# Antibody changes against a Gemmatimonadales PqqD family protein

Target, a PqqD family protein from Gemmatimonadales: MNSDASLPVANPSVIFRELPEGGVIFSTVDEVYFGLNEVGARVWTLLPPVSRTFGEVVAALRAAYPDVDAEVIRTDVAELLAELERHGLLIGAGVPAAASAAREPQPR

Starting antibody Fv, with each chain numbered sequentially: VH: QVQLVESGGGVVQPGRSLRLSCASSGFTFSRYNMHWVRQPPGKGLEWVAFIDYFRGKTYYSDSVKGRFTISRDNSKNTVYLQMNSLRAEDTALYYCARDDSKGLGISGLDYWGQGTLVTVSS VL: EIVLTQSPSSLSASVQDRVTITCRASQVIYMLLAWFQQKPGKAPKLLIYAASNLQSGVPSRFRGSGSGTDFTLTISSLQPEDFATYYCQQTLQKTSTFGGGTKVDIK

Folding the sequences together gives this model.
């Protein structure tokens, strides 16, 4: 993914909860949970409107993890975004946000 | 195909040291977290140690902290367990296991080796 | 430390029985729990990750459910190859822990 690529946005039907060592995402439509590690949770918090482009997310992670190889960071972010999109947790910029309303997840 | 092969087990006296190795193939080793898990004969599974691929951070169970060291060599696709000050209660079959927890919480030890036996006895 | 308590420690069952095994965590772990099967002399095999996701190649008769502190592994119709010991593992903390195991024996 090139650094100027526009980021997909969080699906408004999902709810994110930050954890001490990562995060969880609840899909209110599918009623399932997804887990994120520490880096994945940070990427989630950087999604639009915080960052607009792939390069902006990578730059933020390079600043947070200066001891990590930039290529490792770029590859991990690209793979994570692809997996999140494949599971319907992200939507493209052209999808109206008003079409779905996210709710706070209820613990089970 | 993914393979993990442990080696370095044997019979040793208390207080001595052993170094276990886990050679891997069939996957991009540098992109995976690795664990050691042990099983005393006739008993359950006990998690021992973890090393992440991202920053190389290490974590240990309280039972081995200060005595065992996990490390990795990405150029050799190998994870190690240096076991010092061995005790009788360290006697177990030692497994290495791969953890694919990068990205979406596919957090599971999806591939295991066959294990290497460590016996600590006088 | 997060303690996982499995119940029962052992059970006897017949082929085609429905088997239910439970795992209770000492604190909330959300859905960050995995299930493993281990046959004698073999390494453990991952069955379920993230409480309810079936690992590739695992038969659909295995089902994981639960979140928070209470989790269940269900085998809907026990087969001869399912006689084994089952372990749960919490994956919330990097200092991970396993349950004590549940042995499923032929009746």
């Amino acid at each position: 993914m090139n650094s100027d690529a526009s980021l997909p946005v969080a699906n408004p039907s999902v709810i994110f909860r930050e954890l001490p060592e990562g995060g969880v995402i609840f899909s209110t439509v599918d009623e399932v949970y997804f887990g994120l590690n520490e880096v994945g949770a940070r990427v989630w918090t950087l999604l639009p409107p915080v960052s607009r482009t792939f390069g902006e997310v990578v730059a933020a992670l390079r600043a947070a993890y200066p001891d990590v190889d930039a290529e490792v960071i770029r590859t991990d972010v690209a793979e994570l975004l692809a997996e999140l999109e494949r599971h319907g947790l992200l939507i493209g910029a052209g999808v109206p946000a008003a079409a779905s309303a996210a709710r706070e997840p209820q613990p089970r | 195909q993914v393979q993990l092969v442990e080696s370095g087990g044997g019979v040793v006296q208390p207080g001595r040291s052993l170094r276990l190795s886990c050679a891997s193939s069939g996957f991009t080793f540098s992109r995976y977290n690795m664990h050691w898990v042990r099983q005393p004969p006739g008993k359950g599974l006990e998690w021992v140690a973890f090393i992440d691929y991202f920053r190389g951070k290490t974590y240990y169970s309280d039972s081995v902290k200060g005595r065992f060291t996990i490390s990795r060599d990405n150029s050799k696709n190998t994870v190690y367990l240096q076991m010092n000050s061995l005790r009788a209660e360290d006697t177990a079959l030692y497994y290495c296991a791969r953890d694919d927890s990068k990205g979406l919480g596919i957090s599971g030890l999806d591939y295991w080796g066959q294990g290497t036996l460590v016996t600590v006895s006088s | 430390e997060i303690v996982l308590t499995q119940s029962p420690s052992s059970l006897s069952a017949s082929v085609q029985d429905r088997v239910t095994i439970t795992c209770r965590a000492s604190q909330v772990i959300y859905m960050l729990l995995a299930w493993f099967q281990q046959k004698p002399g073999k390494a453990p095999k991952l069955l379920i990750y993230a409480a309810s996701n079936l690992q590739s190649g695992v038969p659909s008769r295995f089902r994981g459910s639960g979140s928070g502190t209470d989790f269940t592994l269900t085998i809907s119709s026990l087969q001869p190859e399912d006689f084994a010991t089952y372990y749960c593992q919490q994956t919330l903390q990097k200092t991970s822990t396993f349950g004590g195991g549940t042995k499923v024996d032929i009746k």

All structures and effects on binding are computed estimates, untested by experiment.

## 1. Heavy-chain R31I/R55E

Mutant R31I/R55E had diminished predicted binding. In CDR-H1, R31 had formed salt bridges with the target's helical D76 and E79, whereas isoleucine only rested against D76. In CDR-H2, E55 kept contact with target Y65 but lost V68 and the D67 salt bridge. Light-chain K94 gained a salt bridge to target E38. Removing positive charge from an acidic surface probably hurt, though the two changes could not be separated here.

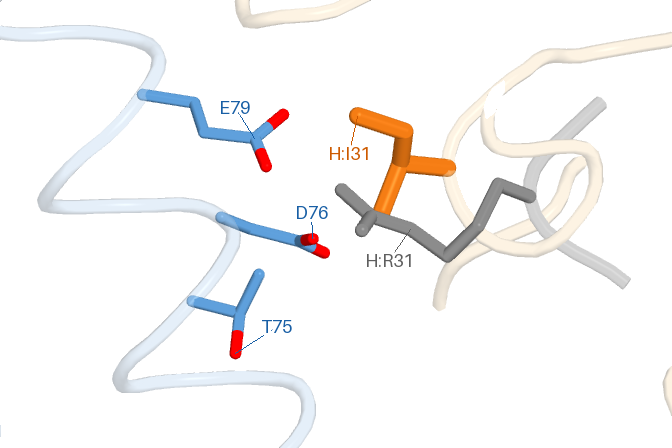
Heavy-chain R31I beside target T75, D76 and E79, with the old side chain gray, the new one orange and target residues blue. Throughout, dashed lines are the polar contacts of just the one model drawn; the description keeps to bonds found in a majority of the models.

## 2. Heavy-chain Y53R/F54W

The predicted binding call for Y53R/F54W was no change. In CDR-H2, R53 replaced tyrosine's hydrogen bond to target D76 with a salt bridge. W54 occupied much the same hydrophobic patch as phenylalanine, touching target V39, Y65, V68 and I73 while trading V72 for D76. Similar chemistry at both positions may explain the tie, and the starting design remained the running best.

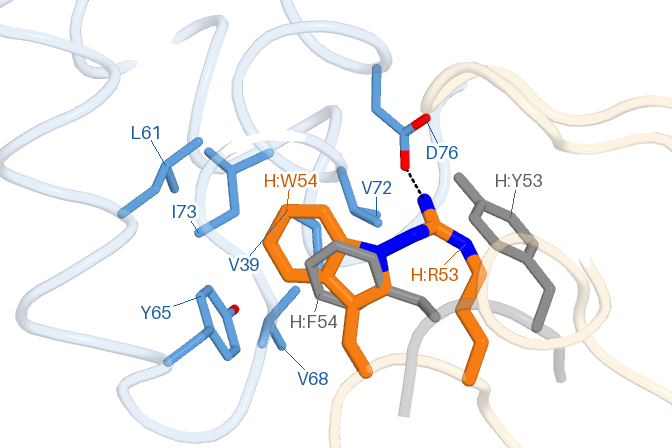
Heavy-chain Y53R/F54W with target V39, Y65, V68, V72, I73 and D76.

## 3. Heavy-chain L104F

As a result of L104F, predicted affinity was neither gained nor lost. This CDR-H3 leucine had lain against target F34, E83, L84 and H87. Phenylalanine additionally reached L36, L80 and L89, and heavy-chain G103 gained a backbone hydrogen bond to target N37. The broader hydrophobic contact brought no evident benefit, and the change was dropped.

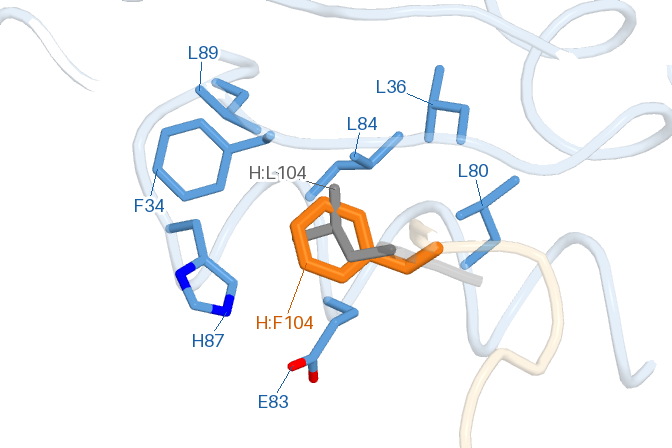
Heavy-chain L104F among target F34, L36, L80, E83, L84, H87 and L89.

## 4. Heavy-chain Y53F

Against the target, the Y53F variant was predicted to perform worse than the running best. Without the hydroxyl, the ring lost its hydrogen bond to target D76 and hardly reached that residue. Light-chain M31 also lost contact with target V24. The aspartate appeared to favor a polar partner at position 53.

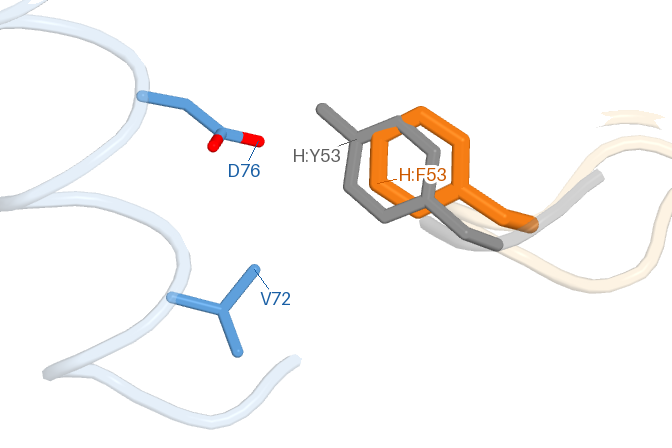
Heavy-chain Y53F near target V72 and D76.

## 5. Heavy-chain R55L

The R55L variant was compared with the running best, and its predicted binding was judged equivalent. Leucine kept contact with target Y65 while giving up V68 and the D67 salt bridge, so those interactions seemed dispensable. This pointed to R31I, or the new negative charge at position 55, as the problem in mutant 1. R55 was retained.

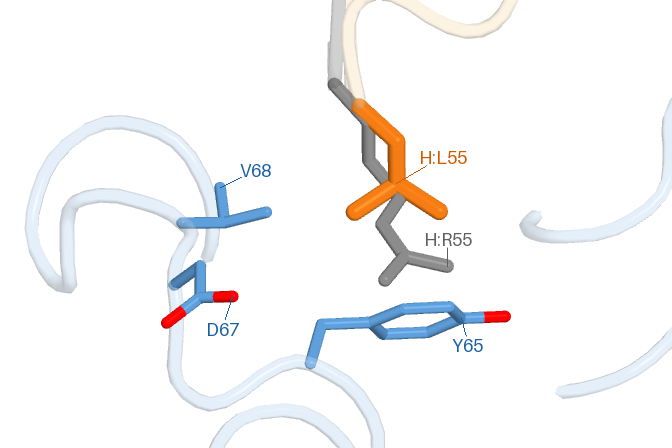
Heavy-chain R55L beside target Y65, D67 and V68.

## 6. Light-chain M31Q

Mutant M31Q showed enhanced predicted binding and became the running best. In CDR-L1, methionine had leaned on target strand residues V24, Y33 and F34. Glutamine instead contacted V32 and Y33 and hydrogen-bonded to the Y33 backbone, while light-chain Y30 also gained contact with target Y33. An amide can satisfy exposed backbone groups on a strand, which plausibly accounted for the gain.

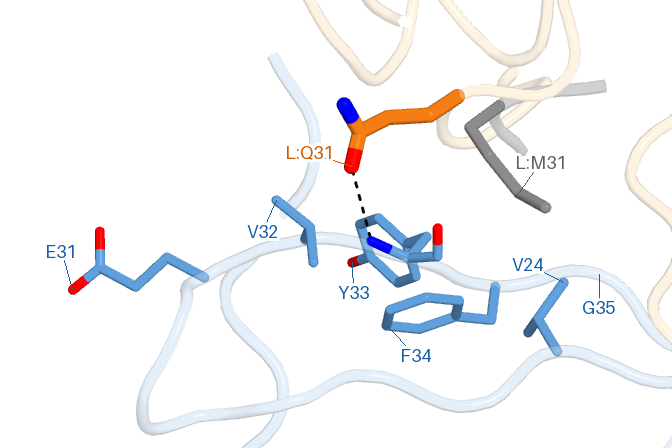
Light-chain M31Q alongside target V24, V32, Y33 and F34.

## 7. Heavy-chain R31H

The predicted binding call for R31H was a large loss. Arginine had held a salt bridge to target D76, but the shorter, mostly neutral histidine only grazed T75. Light-chain Q31 and K94 also lost packing against target V32 and E21, respectively. Together with mutant 1, this suggested that the acidic helix called for a long, positive side chain here.

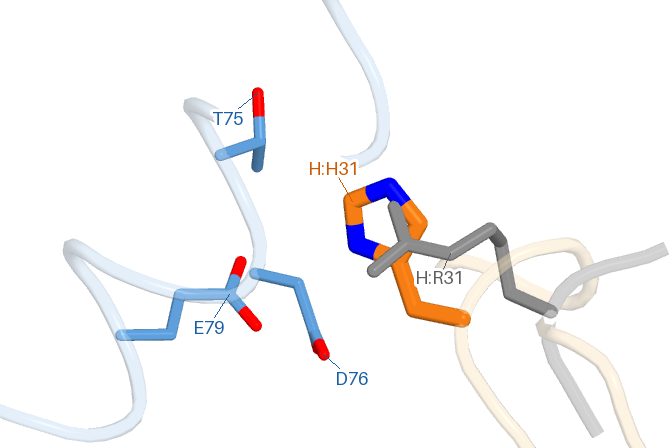
Heavy-chain R31H near target T75, D76 and E79.

## 8. Light-chain Y30F

As a result of Y30F, much predicted affinity was lost. The CDR-L1 tyrosine had hydrogen-bonded to target R17 and lain against V24 and Y33. Phenylalanine kept that packing and added L19, but could not make the hydrogen bond. Light-chain Q31 lost target V32, and light-chain K94 lost its backbone hydrogen bond to target E21. The hydroxyl may have helped position the light chain as a whole.

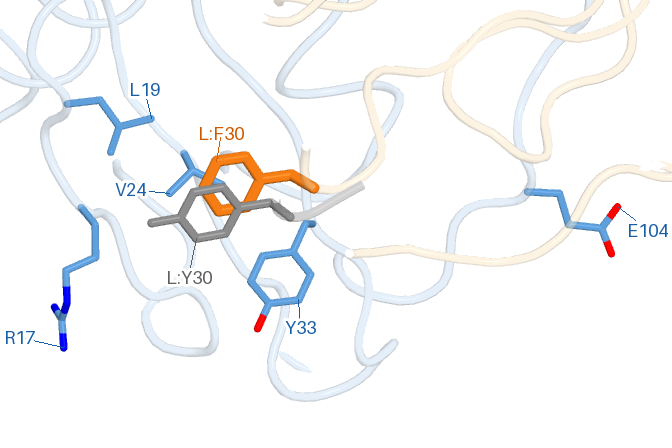
Light-chain Y30F with target R17, L19, V24 and Y33.

## 9. Heavy-chain Y53H/L104G

Against the target, the Y53H/L104G variant was predicted to perform better than the running best, and it took that place. H53 preserved tyrosine's hydrogen bond and packing with target D76. G104 gave up leucine's contacts with target L80, E83 and L84 but bonded backbone to backbone with N37. Heavy-chain I106 gained a similar hydrogen bond with target G35. Glycine's flexibility may have let CDR-H3 settle along the target backbone, although this mutant alone could not divide the credit.

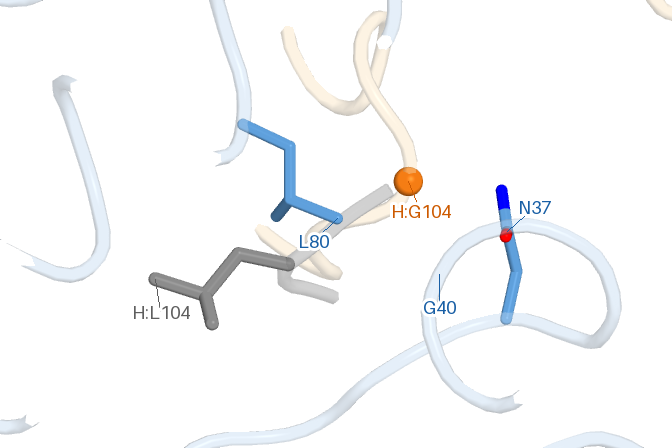
Heavy-chain L104G near target N37, G40 and L80, with the old binder overlaid on the new pose.

## 10. Light-chain K94Q

Set against the running best, the K94Q variant had predicted binding that was judged better, and the change was carried forward. In CDR-L3, glutamine kept the backbone hydrogen bond to the target's loop residue E21, with packing replacing lysine's salt bridge. Heavy-chain R55 switched its salt bridge from target D67 to E38. Heavy-chain D100 and K102 came near like charges, target E79 and R86 respectively. These mixed shifts did not clearly explain the gain.

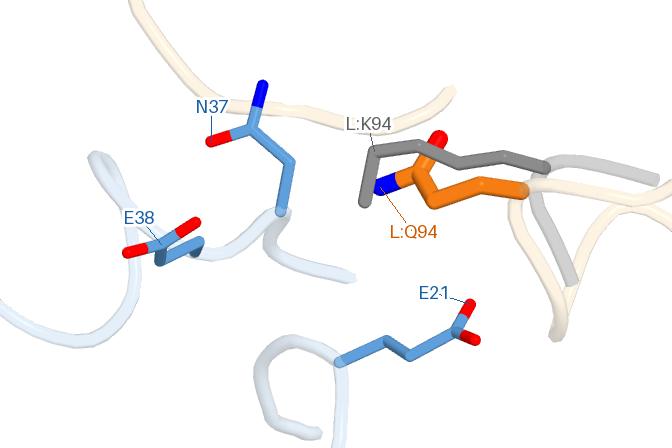
Light-chain K94Q with target E21, N37 and E38.

## 11. Light-chain L32D

Mutant L32D had sharply diminished predicted binding. The CDR-L1 leucine had covered target G35, which aspartate scarcely touched. Heavy-chain I106 lost its backbone hydrogen bond to that same glycine, and light-chain Q94 lost packing with target E21. A strand glycine offers a flat surface with no side-chain charge, probably suiting leucine far better than a carboxylate.

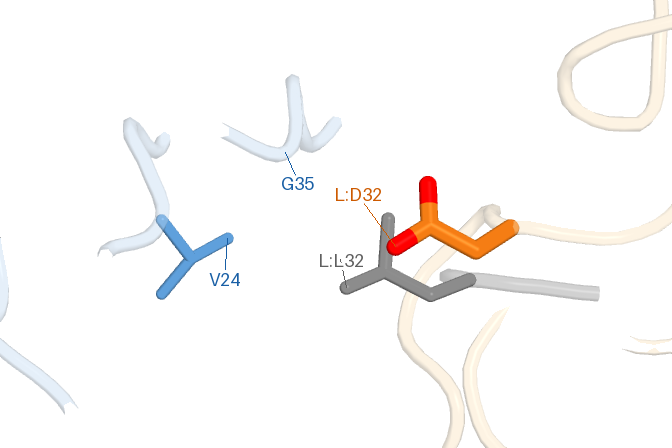
Light-chain L32D near target V24 and G35.

## 12. Heavy-chain K102V

The predicted binding call for K102V was a loss. In CDR-H3, lysine had made a backbone hydrogen bond with target L80 and lain against E83, despite sitting near the positive R86. Valine only brushed target D76, E79 and L80. Its short, branched side chain may have fitted the helix poorly, outweighing any relief from charge repulsion.

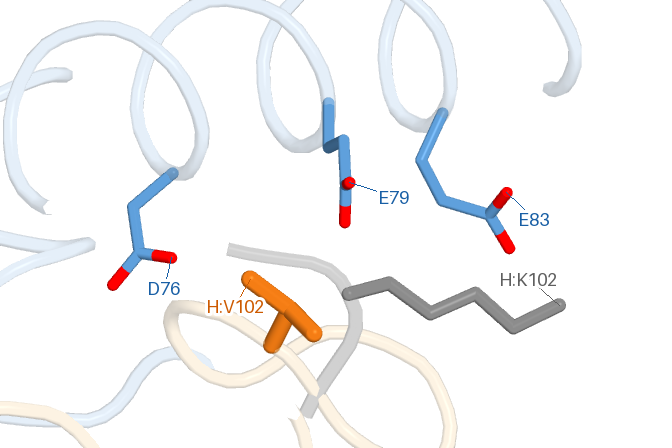
Heavy-chain K102V near target D76, E79 and E83.

## 13. Heavy-chain H53Y

As a result of H53Y, predicted affinity fell steeply. The restored tyrosine hydrogen-bonded to and packed against target D76 just as histidine had, so local contacts did not explain the drop. Heavy-chain K102 lost its packing with target E83, hinting that the larger ring shifted the pose. This reversal showed that histidine mattered in the design containing heavy-chain G104 and light-chain Q94.

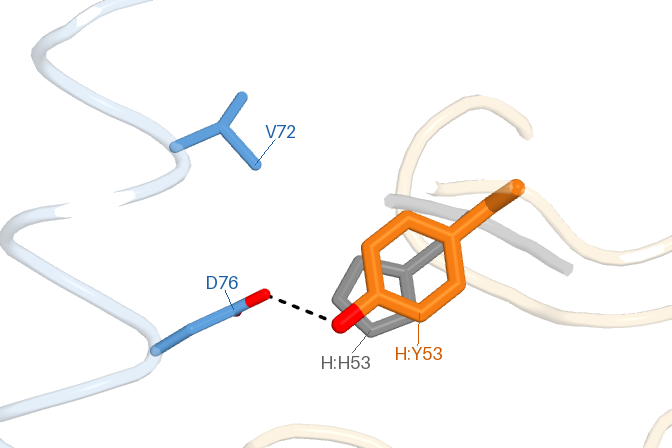
Heavy-chain H53Y beside target V72 and D76.

## 14. Heavy-chain S101I/light-chain Q94I

Against the target, the S101I/Q94I variant was predicted to perform far worse than the running best. In CDR-H3, S101 had only skimmed target N37, and isoleucine found no stable contact. Light-chain I94 kept the backbone hydrogen bond to target E21 but lost the packing. Branched hydrophobic residues may have suited these polar surroundings poorly, though neither change was tested alone.

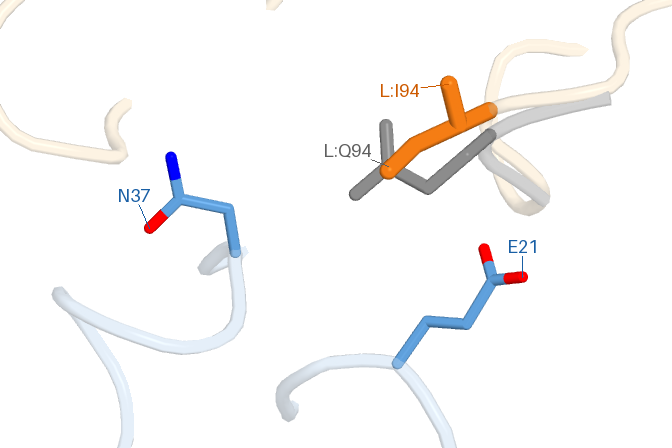
Light-chain Q94I with target E21 and N37.

## 15. Light-chain V28I

When the V28I variant was weighed against the running best, its predicted binding was judged equivalent. Neither residue at this CDR-L1 position made lasting contact with the target, which probably explained the tie. Light-chain Q94 gained a hydrogen bond to the backbone of target E21 without evident benefit, and valine was kept.

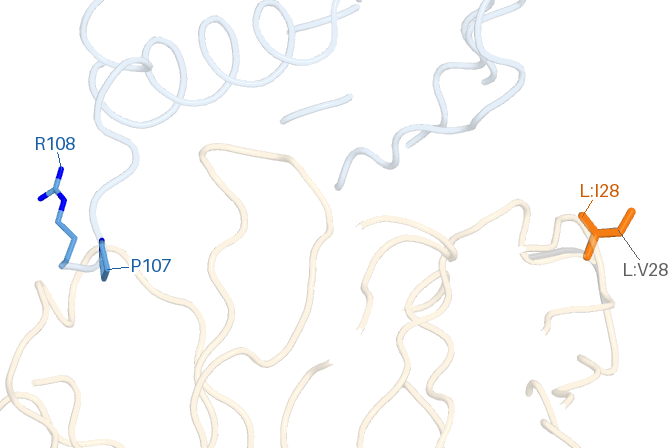
Light-chain V28I with target P107 and R108.

## 16. Heavy-chain G103R

Mutant G103R showed diminished predicted binding. This CDR-H3 glycine had lightly touched target D76, E79 and L80. Arginine only grazed E83 and formed no salt bridge despite the acidic helix. Added bulk or lost flexibility may have disturbed the loop, and the change was discarded.

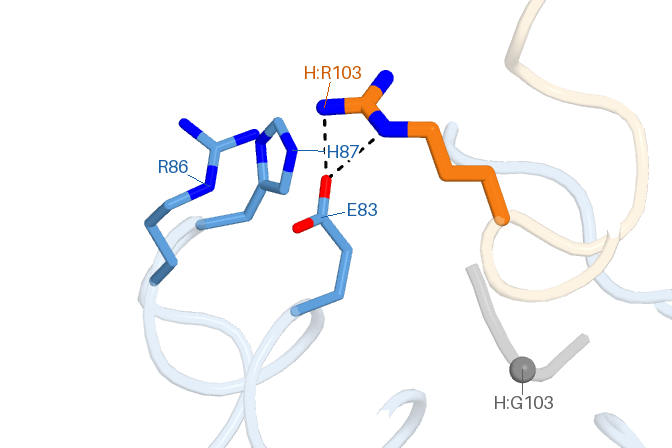
Heavy-chain G103R near target E83, R86 and H87, with the old binder overlaid on the new pose.

## Final design

The best design was mutant 10, carrying heavy-chain Y53H/L104G and light-chain M31Q/K94Q. Its predicted binding was far better than the starting design's, and its interface was modeled with confidence.

Final sequence: VH: QVQLVESGGGVVQPGRSLRLSCASSGFTFSRYNMHWVRQPPGKGLEWVAFIDHFRGKTYYSDSVKGRFTISRDNSKNTVYLQMNSLRAEDTALYYCARDDSKGGGISGLDYWGQGTLVTVSS VL: EIVLTQSPSSLSASVQDRVTITCRASQVIYQLLAWFQQKPGKAPKLLIYAASNLQSGVPSRFRGSGSGTDFTLTISSLQPEDFATYYCQQTLQQTSTFGGGTKVDIK

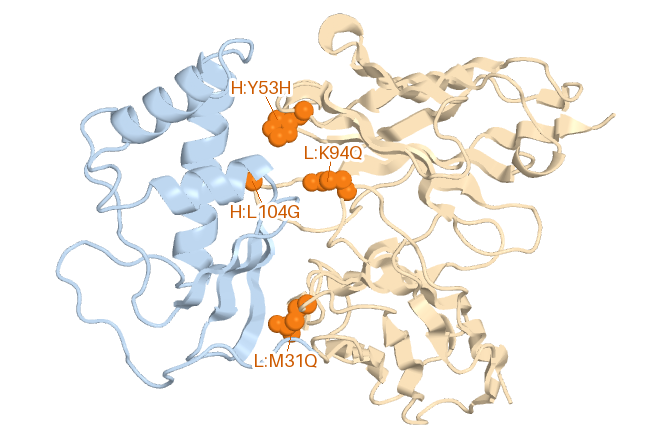
The whole final complex, with the target pale blue, the binder pale orange and side chains differing from the start as orange spheres.

## What the predictions favored

At the target's acidic helix, the predictions favored heavy-chain R31 for salt bridges to D76 and E79, and the compact hydrogen-bonding heavy-chain H53 against D76. Aromatic heavy-chain F54 covered the hydrophobic patch at target V39, Y65, V68 and I73, while neighboring heavy-chain position 55 tolerated leucine.

In CDR-H3, they favored a long lysine at 102 and glycines at 103 and 104. Heavy-chain K102, G104 and I106 made backbone hydrogen bonds with target L80, N37 and G35, respectively.

On the light chain, they favored hydroxyl-bearing Y30 near target R17, the Q31 amide against the target Y33 backbone, hydrophobic L32 over target G35, and neutral, polar Q94 beside target E21.

They argued against removing the charge at heavy-chain 31, replacing heavy-chain K102 with valine, putting arginine at heavy-chain 103, stripping the light-chain Y30 hydroxyl or placing an acid at light-chain 32. Extra hydrophobic contact or an extra salt bridge did not by itself ensure better predicted binding.